# Mutating a nanobody against a bacterial alpha/beta hydrolase

Target, a bacterial alpha/beta hydrolase family protein: MWLAGFSFGSYISIAHARQLDAAALISVAPPVGRWPFDALALPGCPWLVVQGENDEVVDPQAVFDFVERLESKPVLIRMPDTGHFFHRRLMDLRGAVRHAIRGWLPPPREVT

Starting nanobody, numbered sequentially along the chain: QVQLQESGGGLVQAGGSLRLSCAASGRTISDYVVGWFRQAPGKEREFVATISSNGRSTYYTDSVKGRFTISRDNAKNTVYLQMNSLKPDDTAVYYCAAIRLGLSEDGDLNIDKYWGQGTQVTVSS

Co-folded model of the target and the binder:
């Protein structure tokens, strides 16, 4: 099972990833500076964090510093010119996530 | 399909109050994060406030903190912005937006984002 969380929902999905035995976790715009992310039990699965650099709700630097402090780091995607609601950036978000997780998917089957 | 309709805008004197509503139709937005944005003439659209899907977490831009309150009533499929102590600098068209991200069974992001049409707020000095 793959988990994704956006904004405040990312705290919940990170907090429960181990309990739910998540196979992968995607966290978009996690509010690191506002909630106690340092106290969370870290996921034991492949983990992607995506953060807009112009986010009006979540301090982007707090997210980047949080990721840097982790011993087992998630993949981090920093999206330039991107706010919290991804205005005019939704296709970029979808494309960045798809590209980053490509190696996490099983290989395609050969057509016989 | 979700349609968002703002209402409650108008002309008010500085120091006054207005309550904006963002009513959703088509389907419930109870699992969406909702935000208010505003755009003054000649300016970029700017973030004002946002509220989590369960209503427990809110954030405000610094210029409205302590004056504006965002809330939601999921039973009515509606989000509100209570605007108190209004200033001329609050004059703008106010838009609501609703966004939800999820995963398909194939691992692709499902992105649902909708904007309302906007409601004019004019604060006279």
């Amino acid at each position: 099972m793959w988990l994704a969380g956006f904004s405040f929902g990312s705290y919940i999905s990170i907090a429960h990833a181990r309990q739910l035995d998540a196979a992968a976790l995607i966290s978009v715009a996690p509010p690191v500076g506002r909630w106690p992310f340092d106290a969370l039990a870290l996921p034991g699965c492949p983990w992607l964090v995506v953060q807009g650099e112009n986010d009006e709700v979540v301090d982007p630097q707090a997210v980047f510093d949080f990721v840097e402090r982790l011993e087992s780091k998630p993949v981090l995607i920093r999206m330039p010119d991107t706010g919290h609601f991804f205005h005019r950036r939704l296709m970029d978000l979808r494309g960045a996530v798809r590209h980053a997780i490509r190696g996490w998917l099983p290989p395609p089957r050969e057509v016989t | 399909q979700v349609q968002l309709q703002e209402s409650g805008g108008g002309l008010v004197q500085a120091g006054g109050s207005l309550r904006l509503s963002c009513a959703a139709s088509g389907r419930t937005i109870s699992d969406y994060v909702v935000g208010w944005f505003r755009q003054a003439p000649g300016k970029e659209r700017e973030f004002v406030a946002t509220i989590s899907s369960n209503g427990r977490s809110t954030y405000y831009t610094d210029s409205v903190k302590g004056r504006f309150t965002i809330s939601r009533d999921n039973a009515k499929n509606t989000v509100y912005l209570q605007m108190n102590s209004l200033k001329p600098d609050d004059t703008a068209v106010y838009y609501c937006a609703a966004i939800r991200l999820g995963l398909s069974e194939d691992g692709d992001l499902n992105i649902d984002k909708y904007w309302g049409q906007g409601t004019q707020v004019t604060v006279s000095s």

All structures and binding effects described here came from calculation rather than experiment.

## Design 1: L101K, D106Y and L109I

Together, these mutations in the binder's CDR3 were predicted to impair binding severely. L101 had rested against target strand residues F6 and V28, L109 had touched target V97, and D106 had made no consistent contact. The mutant could not be placed reliably on the target. Burying a charged lysine against F6 and V28 was a plausible cause, although it was not tested alone. The starting nanobody was kept.

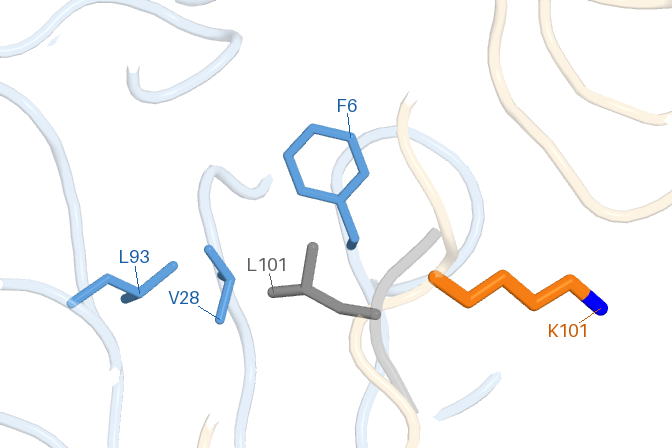
L101K is overlaid on the starting pose, with the old side chain in gray, the new one in orange, and target F6, V28 and L93 in blue. Here and below, any dashes link polar atoms that lie close in one sampled model; the text goes by what most predictions agree on, which may be fewer bonds.

## Design 2: S52K and Y59W

The calculation strongly disfavored this CDR2 pair. Binder S52 and Y59 had both touched target F8, and Y59 had also reached R34 and V57. No trustworthy binding arrangement emerged after the change. Both replacements were larger and may have crowded F8, and the lysine added positive charge in the region of target R34. Neither was retained.

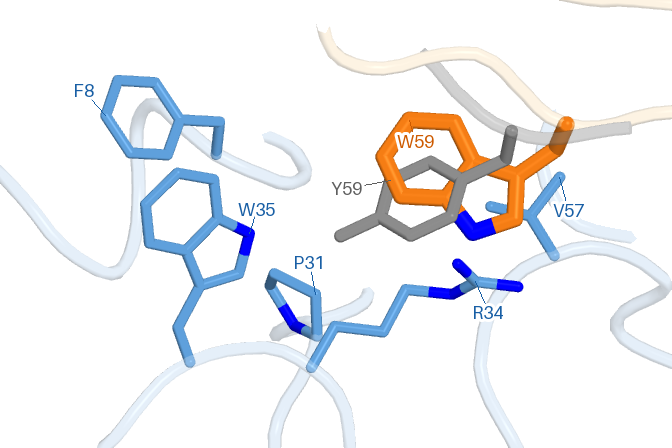
Y59W is shown with target F8, R34, W35 and V57.

## Design 3: I111V

I111V in CDR3 was predicted to be harmless, performing about as well as the starting nanobody. The isoleucine had lain against target helix residues L90, L93 and R94. Valine, one carbon smaller, kept only the L90 packing, while its backbone hydrogen-bonded to R94. The site apparently tolerated a smaller aliphatic residue, but with no gain, I111 stayed.

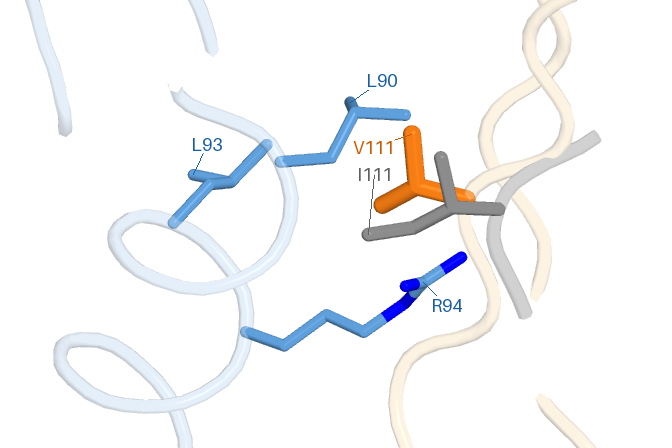
I111V is shown beside target L90, L93 and R94.

## Design 4: S57A, D108T and I111L

This combination was expected to leave affinity essentially unchanged. In CDR2, A57 kept the serine's contact with target F8 and added W35. In CDR3, T108 gave up the aspartate's salt bridge to target R98, and L111 held L90 and L93 but not R94. Binder A97 also lost touch with target F85. Gains and losses may have canceled, or the salt bridge may have mattered little. The starting sequence remained the best design so far.

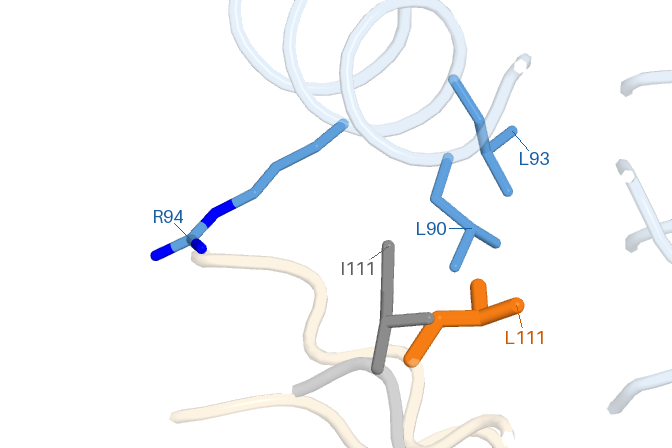
I111L appears with target L90, L93 and R94.

## Design 5: I99L

The single CDR3 mutation I99L was predicted to improve binding. Both the old and new side chains sat against target F6 and F85, so a change of partners did not explain the gain. Leucine has the same size and nonpolar character as isoleucine but branches farther from the backbone, which may have fitted these aromatic rings better. This became the best design so far.

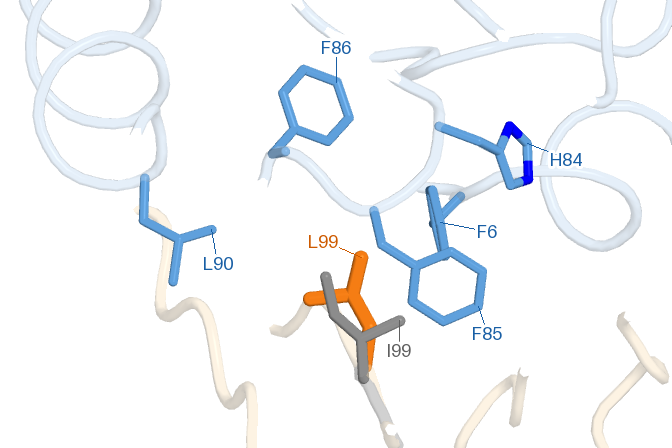
I99L is shown among target F6, H84, F85, F86 and L90.

## Design 6: V34I and G35L

These CDR1 mutations were predicted to destabilize the complex greatly relative to design 5. Binder V34 and G35 had only grazed target F85, and the mutant had no dependable pose. Glycine has no side chain, so leucine at position 35 may have demanded space that was unavailable, though V34I also added bulk. Both were dropped.

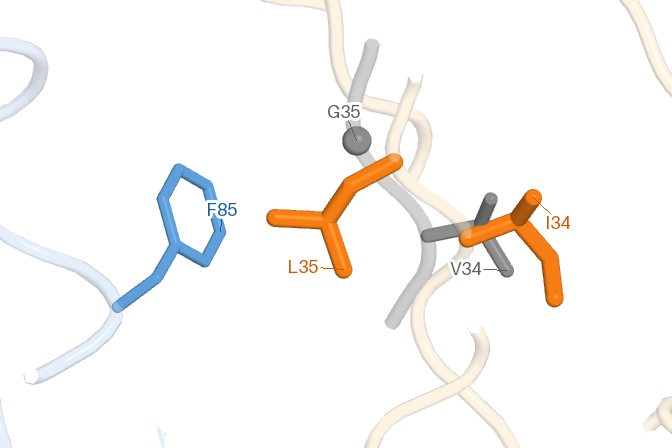
V34I and G35L are drawn near target F85.

## Design 7: I111V

Now made alongside L99, I111V was predicted to be neutral. The valine again kept target L90 while giving up packing against L93 and R94. Nearby binder L109 picked up L93, perhaps making up for the shorter side chain. Design 5 remained the best design so far.

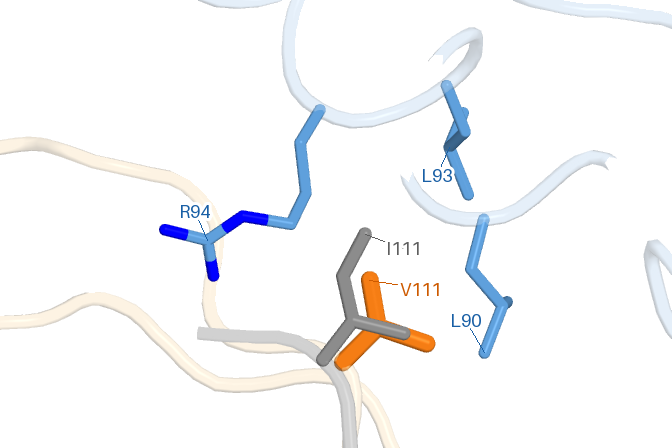
I111V is shown against target L90, L93 and R94.

## Design 8: V34A and N110D

This pair was expected to reduce affinity. Before and after mutation, binder position 34 in CDR1 was only marginally in contact with target F85, as was position 110 in CDR3 with target R94. The contacts therefore offered no explanation. Residue 34 usually points into a nanobody's core, so alanine may have weakened the support for CDR1, but the aspartate could also have been responsible. Neither was kept.

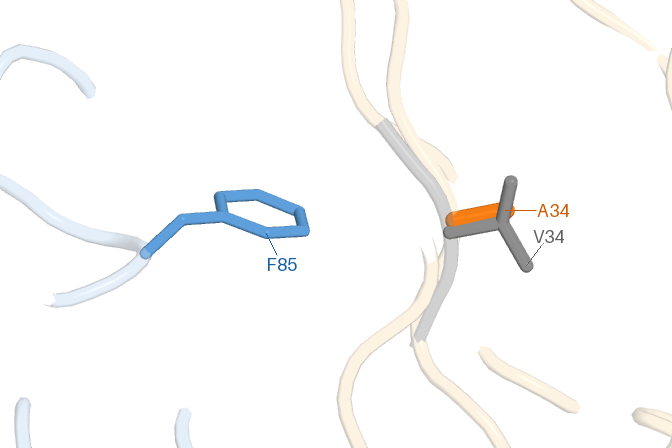
V34A is drawn with target F85.

## Design 9: S52R, L99R and I111V

The three mutations together were predicted to be very harmful. Contacts had run from binder S52 to target F8, from L99 to F6 and F85, and from I111 to the L90–R94 helix, but the mutant could not be docked with confidence. Because I111V had been tolerated alone, the arginines were the likelier culprits. Each put a long, charged side chain where a compact, neutral one had met aromatic rings. Design 5 was retained.

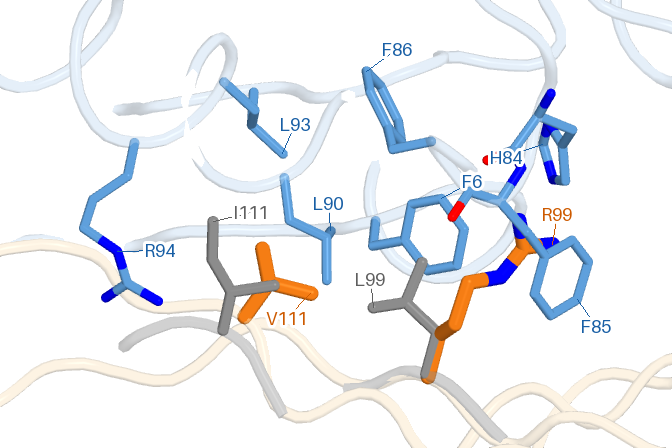
L99R and I111V are overlaid on the earlier pose, with target F6, F85, L90, L93 and R94.

## Design 10: G35N and S57T

G35N with S57T was heavily disfavored by the calculation. Binder G35 had skimmed target F85 and S57 had touched target F8, whereas the mutant's position was uncertain. As in design 6, a side chain had been added at position 35, this time a polar one. That suggested a shortage of room, although the branched threonine may have contributed. Both mutations were discarded.

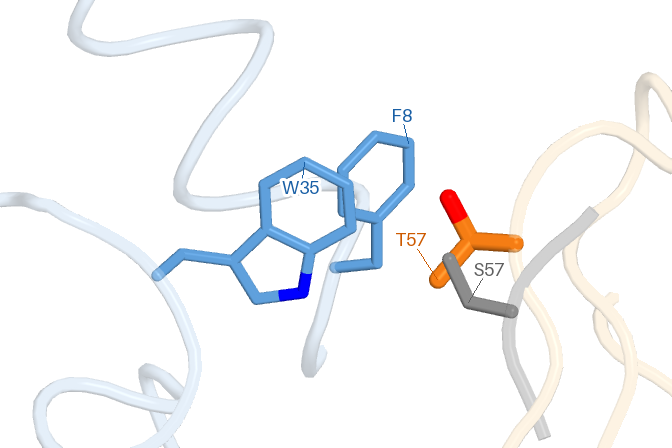
S57T is shown near target F8 and W35.

## Design 11: D108G and L109K

A large drop in affinity was expected from these CDR3 mutations. In design 5, binder D108 made only glancing contact with target R98, while L109 leaned on V97 and hydrogen-bonded through its backbone to R94. The mutant gave no reliable complex. Lysine may have suited neither the nonpolar V97 nor the neighboring arginines, and glycine could have loosened the loop. Design 5 stayed in place.

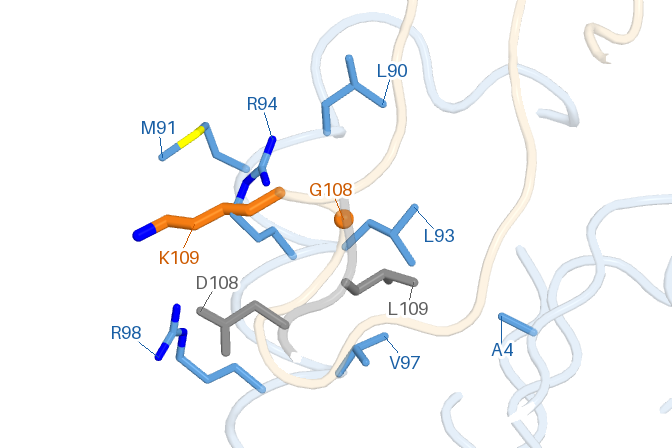
D108G and L109K are overlaid on the earlier pose, beside target L93, R94, V97 and R98.

## Design 12: G35F

On its own, G35F was predicted to impair binding drastically. The binder's glycine had sat at the edge of contact with target F85, and phenylalanine left no credible pose. This showed that a substitution here could be enough to disrupt the model. Together with the leucine and asparagine designs, it suggested that G35 was useful for the space it left open. The glycine was kept.

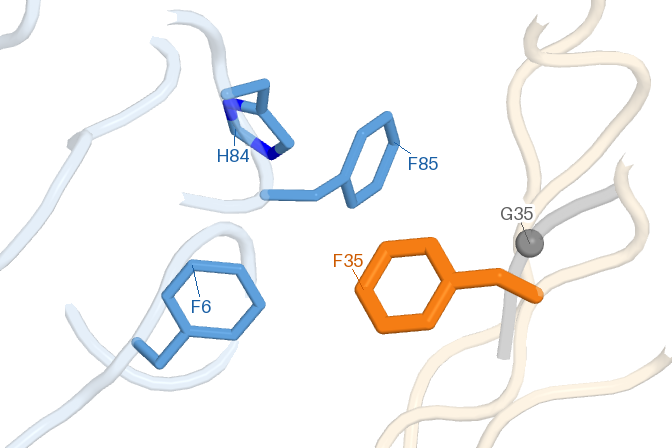
G35F is shown with target F6, H84 and F85.

## Design 13: L103I, E105D and K113Q

These CDR3 mutations were predicted to stabilize the complex. In design 5, binder L103 had reached only target W2, whereas I103 also met strand residues L3, A4 and I26. E105 had lacked a steady partner, but the shorter D105 lay against target W2 and formed hydrogen bonds with it, including to its backbone. Q113 kept the lysine's hydrogen bond to the target F85 backbone and its contact with L90, though it no longer packed against F85.

A closer fit along the strand was a plausible source of the gain, but no mutation was tested separately. All three were carried forward in the new best design so far.

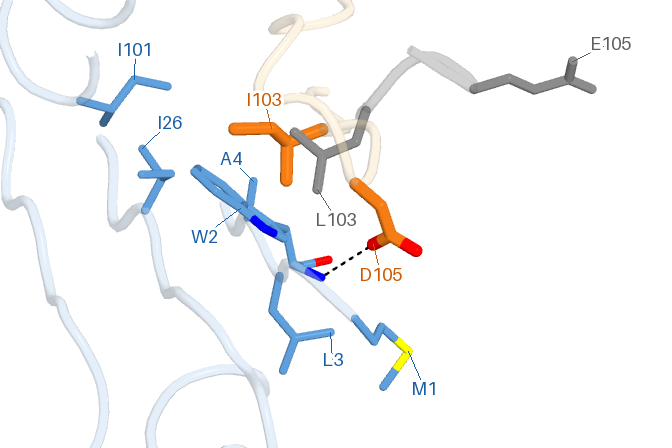
L103I and E105D are shown with target W2, L3, A4 and I26.

## Design 14: V33D and R100F

Relative to design 13, this pair was predicted to be helpful. In CDR1, D33 kept the valine's contact with target F6 but lost F85. Position 100 in CDR3 had no stable target contact as either arginine or phenylalanine.

Elsewhere, binder R56 gained target F8, and L101 gained A4 and G5. Binder A97 lost F85, while Y59 and D105 lost hydrogen bonds to the backbones of target E56 and W2, respectively. The benefit may have come indirectly from the loops settling differently, and neither mutation could be credited alone. This became the best design so far.

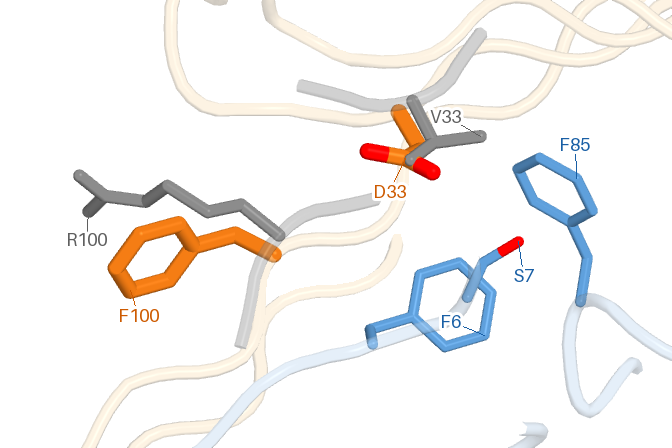
V33D and R100F are drawn with target F6, S7 and F85.

## Design 15: T50I, Y59F and L99Y

This set was predicted to destabilize the complex markedly compared with design 14. The binder shifted on the target. I50 kept target F85 but lost V57, F59 added W35 to R34 and V57, and Y99 kept F6 but lost F85. Binder D33, F47 and R56 came away from target F6, E56 and F8, respectively, although D105 regained its hydrogen bond to the W2 backbone. Tyrosine may have been too bulky for the site leucine had filled, but the CDR2 mutations could share the blame. None was adopted.

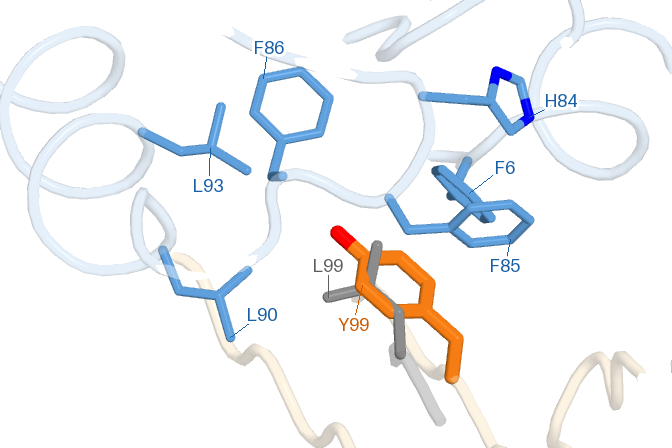
L99Y is shown among target F6, H84, F85, F86 and L90.

## Design 16: A98Y

A98Y in CDR3 was expected to reduce affinity. Like alanine, tyrosine scarcely reached target F85, yet other contacts changed. Binder D33 left target F6 and hydrogen-bonded to S7 and the F8 backbone. Binder R56 and S57 both lost F8, with S57 moving to W35. The large ring may have displaced neighboring loops, trading aromatic packing for hydrogen bonds that did not compensate. A98 was kept.

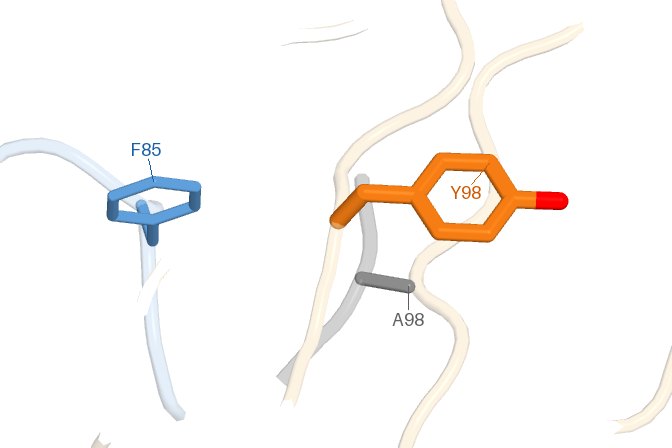
A98Y is drawn near target F85.

## The final design

Design 14 was the best overall and was predicted to bind far better than the starting nanobody, with a confidently modelled interface. It carried V33D, I99L, R100F, L103I, E105D and K113Q.

Final sequence: QVQLQESGGGLVQAGGSLRLSCAASGRTISDYDVGWFRQAPGKEREFVATISSNGRSTYYTDSVKGRFTISRDNAKNTVYLQMNSLKPDDTAVYYCAALFLGISDDGDLNIDQYWGQGTQVTVSS

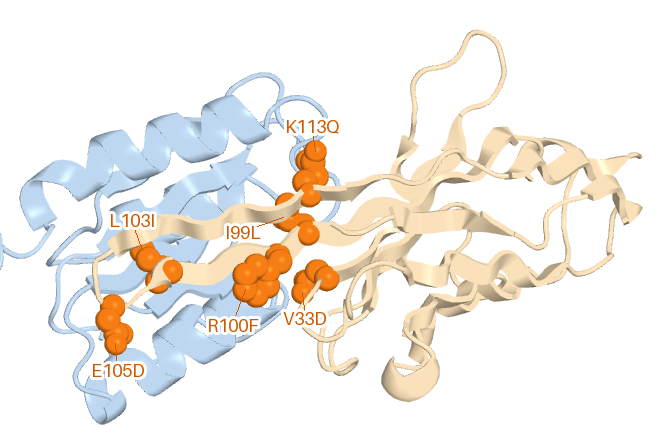
The final complex shows the target in pale blue, the binder in pale orange, and side chains that differ from the start as orange spheres.

## What this target wants from a binder

The predictions favored medium-sized aliphatic side chains along CDR3. Leucine at binder position 99 met target F6 and F85 and was the only individually demonstrated improvement in the models. L101 and I103 covered the target's strand surface around A4, while L109 and I111 lay along the helix from L90 to V97. Position 111 tolerated valine, and leucine in a combined design.

Around this center, the favored design placed framework aromatics F37, F47 and W115 against target F85, V57 and H87, respectively. In CDR2, small S52 and S57 joined R56 at target F8, T50 met V57 and F85, and Y59 met R34 and V57. Polar Q113 hydrogen-bonded to the backbone of target F85 and F86. The original salt bridge to target R98 appeared dispensable.

The calculations argued for keeping G35 and A98 small. They also disfavored every design with lysine or arginine at binder positions 52, 99, 101 or 109, although these always came with other mutations. Charge was not excluded everywhere, since D33 and D105 belonged to favored designs. Overall, the predictions favored a close nonpolar fit, without extra bulk or positive charge at its center.